# A helical minibinder against ribosome hibernation promoting factor

The target was ribosome hibernation promoting factor from Cellvibrionales, possibly a single domain of the protein, and the binder was a 63-residue miniprotein.

Target sequence: MQINITGHHVEITDAIRDAVNAKMEKIQQQFPDVASIHVIATVEKHEQIAEASTHYLGQDVSAKAKAGDLYQAINEMTSKLTSLMKRQKEKVKSHSHEKPLAVEEIATETEIEIEQD

Starting design: DDELIKIFEGAINMLKQAVEFYRDKIKKNPDAPEELIKKLKKDIRIIIKNAIYQVEQYLKDLQ

Computed backbone of the complex, before any changes:
């Protein structure tokens, strides 16, 4: 798994980089299908912002949190990201069990179409 | 203005977290503290630079 961290108007400290890597590795352990996570840390006039984005089970998932310091923003962002990925996993699981017969037929043809683009 | 004070409050919180992070590392690996202190100094410089950037943006908005 690849974890990319980018600072917007802020240089990222080694302590922050370690904190982000540790939290995103825990997310990969819970959601092994994740190939990469991109994290953006932004410092604005009044607040510090952490945002993470990834592609999980066919969906782009992102979470954002704002706080008075970046460590707190990262903690809150990570909690939101985990919740969103859990919901996506449950959503995909529910659709597999509830689909009618025609959906199964479409899923086979969709597999071919996905390979096209 | 409250906004300038908030900028430095954020920077102070970041400095506190950095100090705690490296203090814990030094306690766990006391044999070579010099490298950890060098990294702490680097992190302190980054935190201060980021706070100065925020002050500069605040002052620019006043004009």
């Amino acid at each position: 798994m690849q974890i990319n961290i980018t600072g917007h108007h802020v240089e990222i400290t080694d302590a922050i980089r370690d904190a982000v890597n540790a939290k995103m590795e825990k997310i990969q352990q819970q959601f092994p299908d994740v190939a990469s996570i991109h994290v953006i840390a932004t410092v604005e006039k009044h607040e510090q912002i952490a945002e993470a984005s990834t592609h999980y089970l066919g969906q782009d998932v992102s979470a954002k949190a704002k706080a008075g310091d970046l460590y707190q923003a990262i903690n809150e962002m990570t909690s939101k990201l985990t919740s969103l990925m859990k919901r996506q996993k449950e959503k995909v699981k529910s659709h597999s069990h509830e689909k009618p017969l025609a959906v199964e037929e479409i899923a086979t043809e969709t597999e071919i179409e996905i390979e096209q683009d | 203005d409250d906004e300038l004070i908030k900028i430095f409050e954020g920077a102070i919180n970041m400095l506190k977290q950095a100090v705690e992070f490296y203090r814990d590392k030094i306690k766990k690996n006391p044999d070579a503290p010099e490298e950890l202190i060098k990294k702490l100094k680097k992190d302190i410089r980054i935190i201060i630079k980021n706070a100065i950037y925020q002050v500069e943006q605040y002052l620019k908005d006043l004009q």

All structures and binding outcomes described here are predictions, with no experimental measurement behind them.

The starting design laid two helices against the target. On binder helix 1, M14 and Q17 lay against target Y71, F21 covered target A15 and D18, and K25 paired with D18. Helix 2 followed the target loop from H9 to T13, with binder K49 pairing with E11 and Y53 resting on H9. Binder E3 and D61 formed salt bridges with target K45.

Mutations always refer to the binder. Each variant was compared with its parent sequence, the best design up to that point.

## 1. K49R/Y53Q

The predicted outcome for K49R/Y53Q was a wash, and the parent sequence stayed. On helix 2, arginine preserved the salt bridge that K49 had made with target E11. Glutamine lost the hydrogen bond and packing of Y53 against target H9, while binder N50 gained contact with E11. The tyrosine therefore seemed dispensable in this setting.

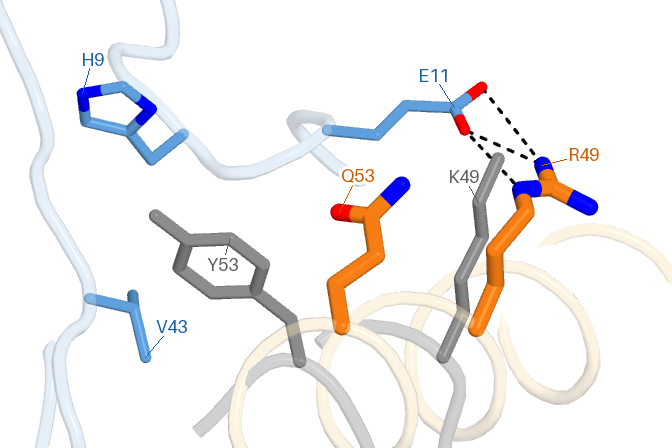
K49R/Y53Q near target H9, E11 and V43, with old side chains in gray, new ones in orange and target residues in blue. In every panel, a dashed line is a polar contact in that particular model; the discussion ignores those that don't recur across predictions.

## 2. D43N/K49F

With D43N/K49F, predicted binding deteriorated, and the pair was discarded. Binder D43 had packed on target T13 and hydrogen-bonded to the A15 backbone, despite lying near the like-charged D14. Phenylalanine could not replace the salt bridge from K49 to target E11. However, the variant could not be placed reliably on the target, so its contacts and the responsible mutation remained unknown.

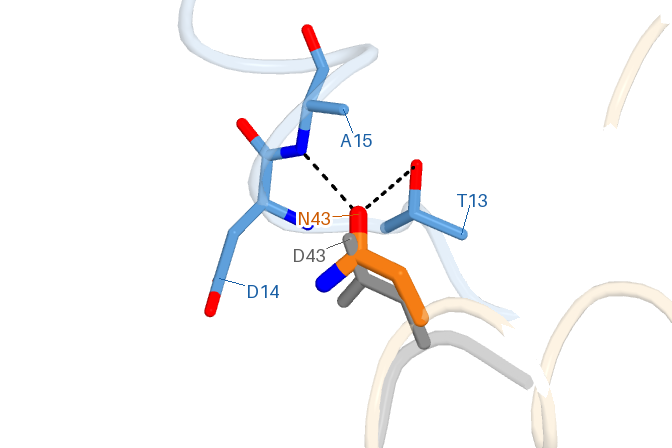
D43N beside target T13, D14 and A15.

## 3. Q17F

Edited by Q17F, the binder was expected to hold the target about as strongly as before, so the parent sequence stood. Glutamine on helix 1 had packed only against target Y71, whereas phenylalanine also reached A15 and I16. The ring suited this nonpolar patch chemically, but wider contact brought no clear benefit.

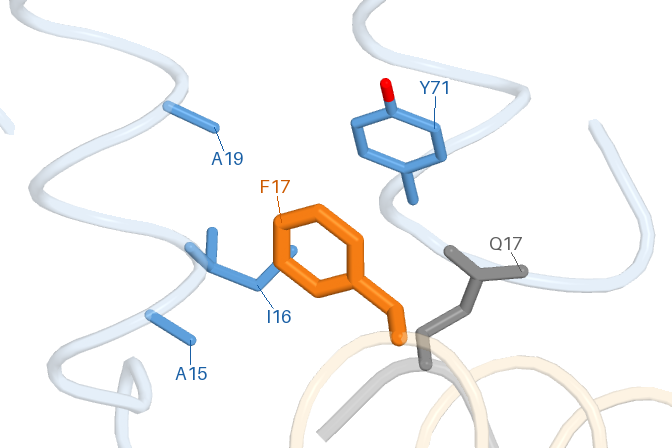
Q17F among target A15, I16, A19 and Y71.

## 4. E3T/M14Y

Once E3T/M14Y was made, the modelled interaction was essentially preserved, and neither mutation was adopted. Threonine still touched target H46 but lost the glutamate's hydrogen bond to it and the salt bridge with K45. At binder position 14, tyrosine gave up target I16, kept D69, L70 and Y71, and added hydrogen bonds to Q48 and the L70 backbone. Gains and losses may have cancelled.

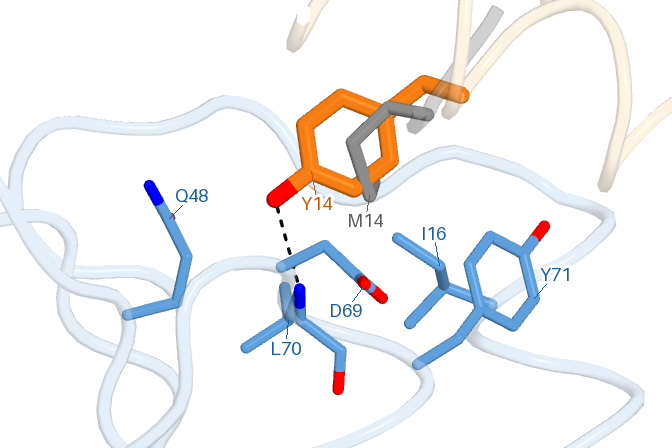
M14Y with target I16, Q48, D69, L70 and Y71.

## 5. E3G/Q17W

E3G/Q17W was probably indistinguishable from the parent sequence in predicted binding and was set aside. Glycine lost the polar contacts of E3 and only grazed target H46. Tryptophan spread across target A15, I16, A19 and Y71, hydrogen-bonding to the last. Position 17 evidently had room for a large ring, although any benefit could have been masked by the glycine.

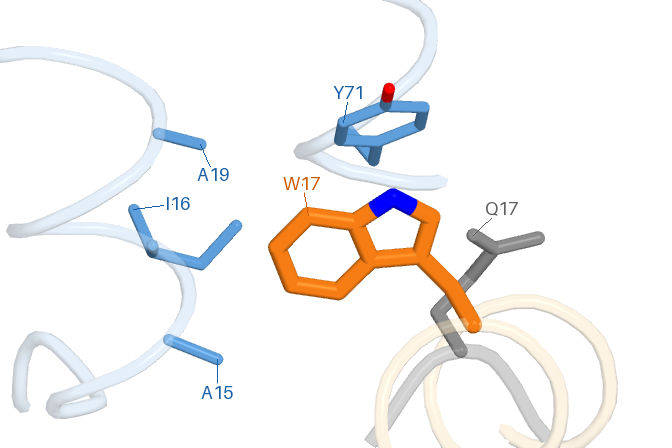
Q17W against target A15, I16, A19 and Y71.

## 6. N50A

N50A improved predicted binding and entered the parent sequence. Asparagine on helix 2 had packed against target V10, whereas alanine touched V43. Alanine favors helices and has no polar group to shed water on binding, either of which may have helped. The small shift in contacts did not itself explain the gain.

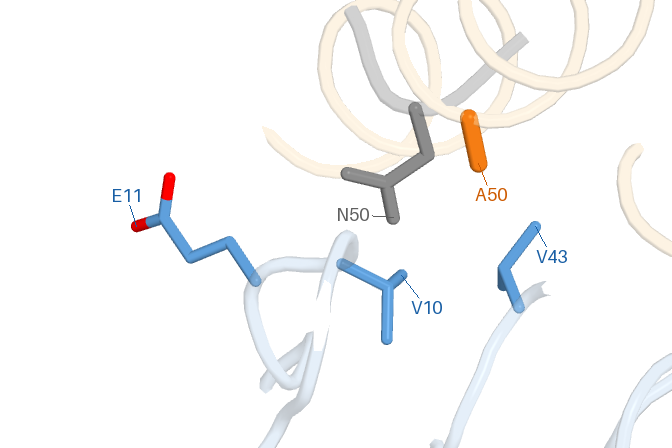
N50A near target V10, E11 and V43.

## 7. M14N/K39R

The computed outcome for M14N/K39R was a gain, and both mutations were carried forward. Asparagine exchanged methionine's broad packing for hydrogen bonds to target Q48 and the L70 backbone, while staying against D69. Arginine on helix 2, like the lysine before it, only brushed target D14, but nearby binder D43 gained a hydrogen bond to the D14 backbone. Tyrosine at position 14 had made similar bonds without a net gain, so the asparagine's bonds could not simply be credited.

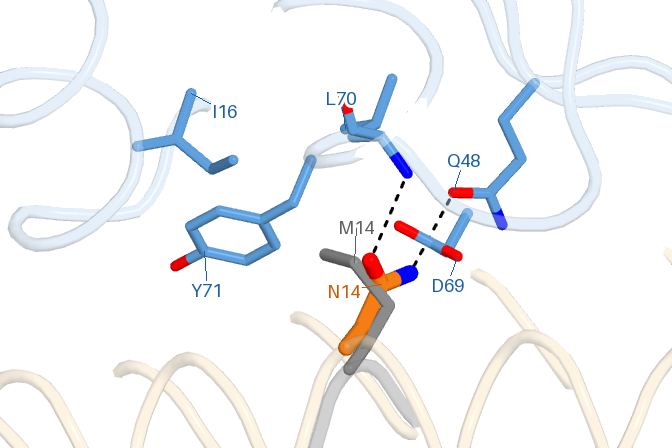
M14N with target I16, Q48, D69, L70 and Y71.

## 8. E3Y/F21K

With E3Y/F21K, modelled binding fell below that of the parent sequence, which was retained. Tyrosine packed on target H46 without the hydrogen bond that E3 had supplied. Lysine lay against target A15 and D18, as F21 had, but formed no salt bridge with the aspartate. Elsewhere, binder K49 lost its pairing with target E11. These lost polar contacts may have contributed.

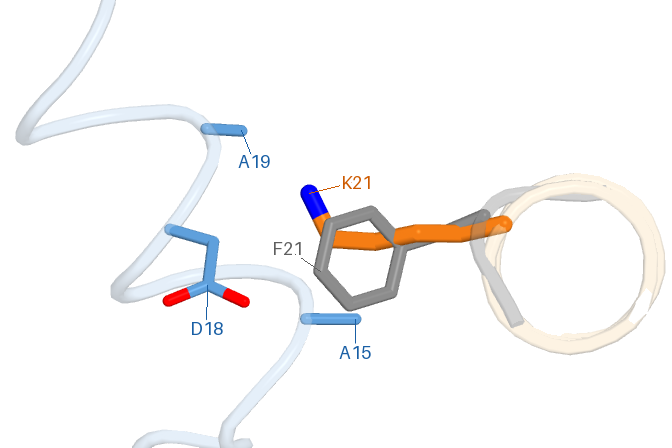
F21K beside target A15, D18 and A19.

## 9. N14E/Q57L

Carrying N14E/Q57L, the binder was expected to bind less strongly, and the variant was dropped. Glutamate kept the hydrogen bond to the target L70 backbone but lost the one to Q48 and brought a negative charge close to D69. Leucine on helix 2 packed on target K45 as glutamine had. Charge repulsion was a plausible cause, although the binder's hydrogen bonds from E3 to target H46 and from Q54 to target Q48 also disappeared.

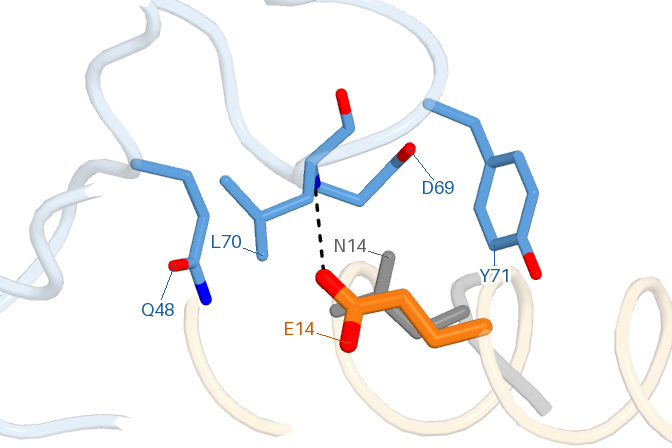
N14E near target Q48, D69, L70 and Y71.

## 10. I46V/Q54M

Once I46V/Q54M was introduced on helix 2, the predicted interaction was undermined, so the parent sequence stayed. The smaller valine still packed on target E11 and T13. Methionine touched target V43, E44 and Q48 but could not reproduce glutamine's hydrogen bonds to Q48 and the E44 backbone. This edge of the site may prefer a polar partner, though thinner packing by valine could also have mattered.

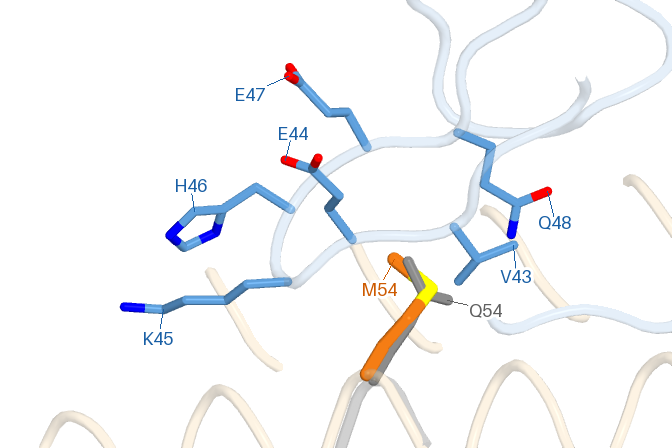
Q54M alongside target V43 through Q48.

## 11. Q17F/F21H

Q17F/F21H was probably tighter than the parent sequence, according to the prediction, and replaced it. Phenylalanine extended the contact at position 17 from target Y71 to A15, I16 and A19. Histidine kept a ring against target A15 and D18 while adding a hydrogen bond to D18. Q17F alone had been neutral in an earlier background, which suggested a role for histidine or for the combination, but F21H was not tested separately.

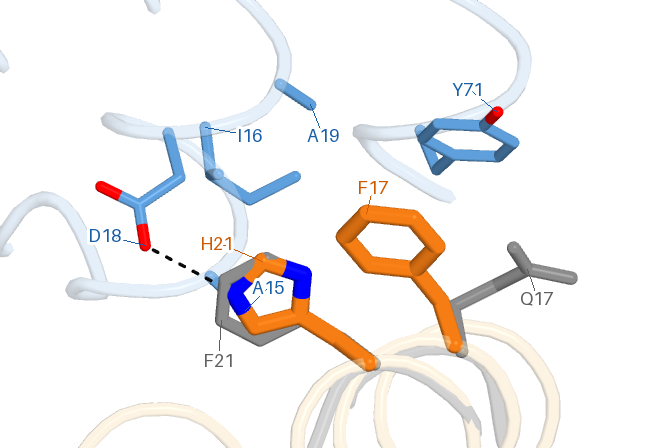
Q17F/F21H against target A15, I16, D18, A19 and Y71.

## 12. K49L/Y53I

K49L/Y53I greatly weakened predicted binding and was rejected. Neither aliphatic side chain held a steady contact, so the salt bridge to target E11, the hydrogen bond to H9 and the packing on H9 and V43 all vanished. Binder Y58 also left target K45. Since losing Y53 had been tolerated alongside K49R, the missing positive charge was the likelier cause, perhaps compounded by removing both anchors together.

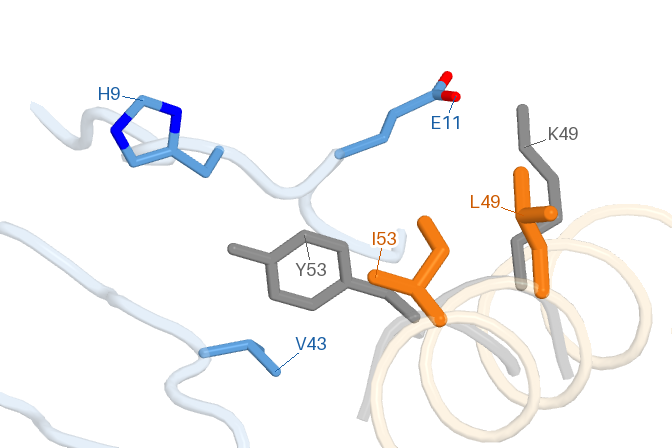
K49L/Y53I near target H9, E11 and V43.

## 13. P33K/A50N

The predicted outcome for P33K/A50N was a gain, and this became the parent sequence. Neither proline nor lysine at position 33 of helix 2 held a target contact. Alanine 50 by now only skimmed target V10 and V43, whereas the restored asparagine packed on V10 and E11 and hydrogen-bonded to the E11 backbone. Binder E3 and K6 gained contacts with target H46, while N14, Q54 and Q57 lost some elsewhere.

Because N50A had helped earlier, the preference at position 50 may have depended on its surroundings. Alternatively, the benefit may have come from P33K acting on the binder's fold.

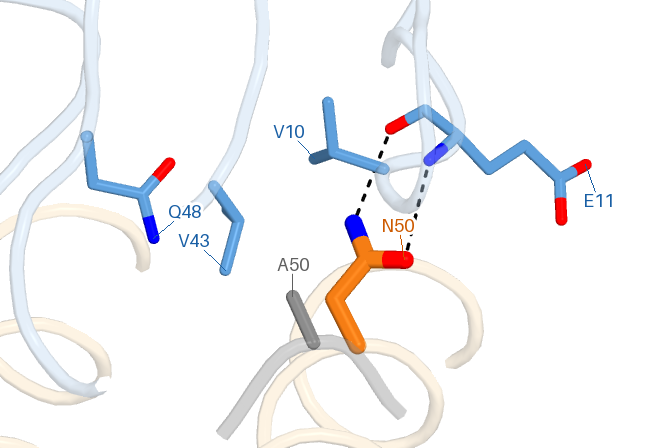
A50N with target V10, E11, V43 and Q48.

## 14. K25A

With K25A, computed binding deteriorated sharply, and the lysine was kept. It had formed a salt bridge from helix 1 to target D18, whereas alanine made no lasting contact. Binder N14 regained its hydrogen bond to target Q48, and E3 lost its bond to the H46 backbone. As a single mutation, this strongly suggested that the charge pair was a principal anchor.

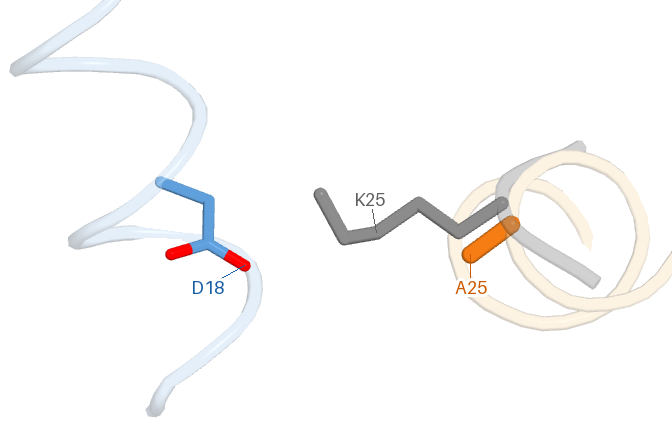
K25A opposite target D18.

## 15. D2E

Edited by D2E, the binder was predicted to bind less strongly, so the aspartate remained. Neither residue at the start of helix 1 made steady contact with the target, and the charge was unchanged. The contacts offered no explanation for the loss.

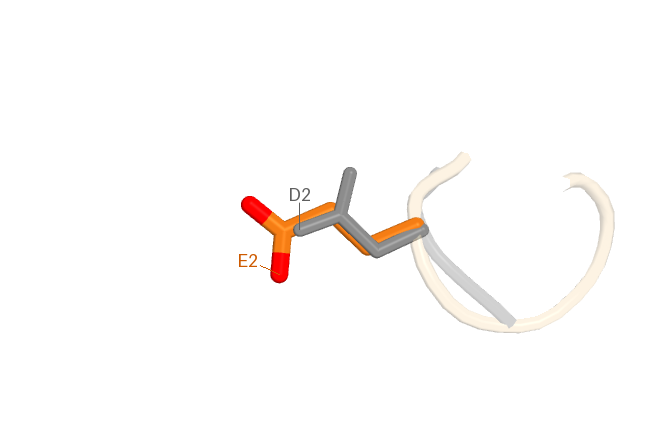
D2E, with no target residue close enough to be drawn.

## 16. G10I

Once G10I was made, the modelled interaction was weakened, and the mutation was not kept. Glycine on helix 1 had lain lightly against target G68 and D69, whereas isoleucine packed on H46 and Q48. Binder E3 lost its bond to the target H46 backbone, I7 left H46, and N14 left D69. The branched side chain may have wedged its neighbors away, a cost that a new salt bridge from binder K42 to target D14 did not offset.

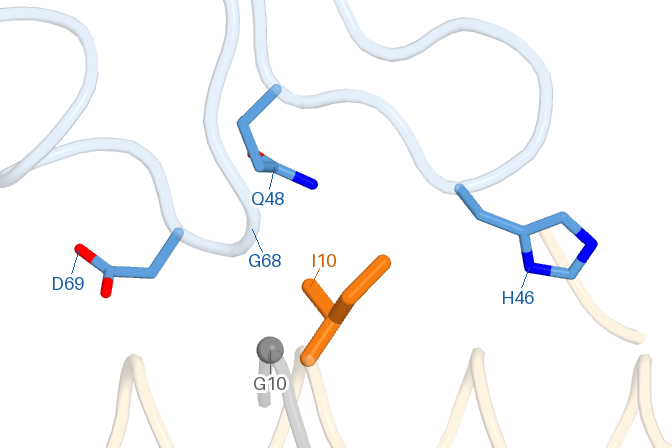
G10I among target H46, Q48, G68 and D69.

## 17. R23K/K25A

R23K/K25A was predicted to be far looser than the parent sequence, which stood. Position 23 on helix 1 had no steady target contact with either side chain, while alanine again removed the salt bridge to target D18. K25A alone had caused a large loss, so it was probably responsible here too.

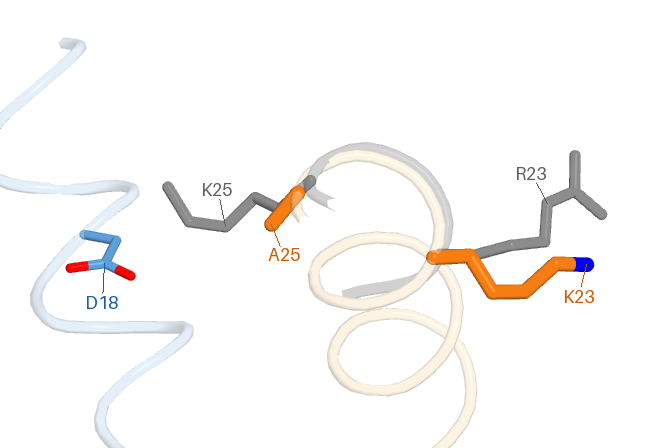
R23K/K25A, shown with target D18.

## The resulting design

The best design was variant 13, which differed from the start by M14N/Q17F/F21H/P33K/K39R, position 50 having returned to asparagine. Its predicted binding was far better than that of the starting design, and its interface was modelled with confidence.

Final sequence: DDELIKIFEGAINNLKFAVEHYRDKIKKNPDAKEELIKRLKKDIRIIIKNAIYQVEQYLKDLQ

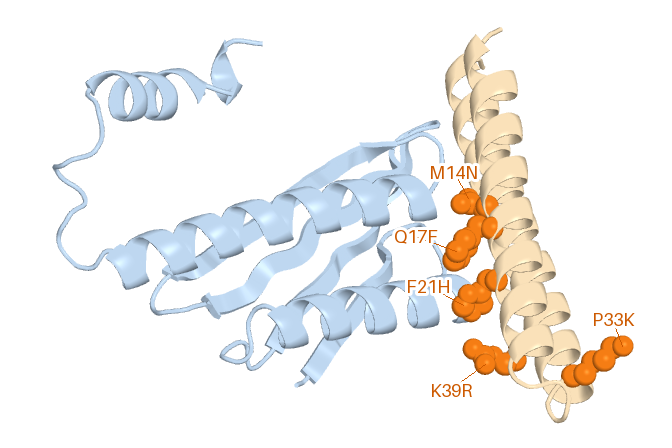
The final complex, with the target in pale blue, the binder in pale orange and side chains that differ from the start as orange spheres.

## What the target wants from a binder

The predictions favored positive side chains facing the target's acidic residues. The clearest case was binder K25 opposite target D18. Position 49 accepted lysine or arginine opposite target E11, and R39 paired with target D14 in the final model, though its contribution was never isolated.

Between these anchors, the favored design placed an aromatic F17 over target A15, I16, A19 and Y71, with H21 beside it offering both a ring and a hydrogen bond to D18. Neutral amides at binder positions 14, 50 and 54 bonded to the target backbone at L70, E11 and K45, respectively, although alanine had also served at 50. Binder D43, I46 and I47 covered target T13, while E3 and Y53 engaged target H46 and H9 but appeared more replaceable.

The predictions argued against removing the charge at binder position 25, adding bulk at G10, or exchanging D2 for glutamate. With less certainty, because the mutations came in pairs, they also disfavored nonpolar residues at 49 and 54 and an acid at 14, next to target D69. Extra packing alone did not improve predicted binding, so the designs to favor are those that preserve the charge pairs and backbone hydrogen bonds while letting the helices lie close.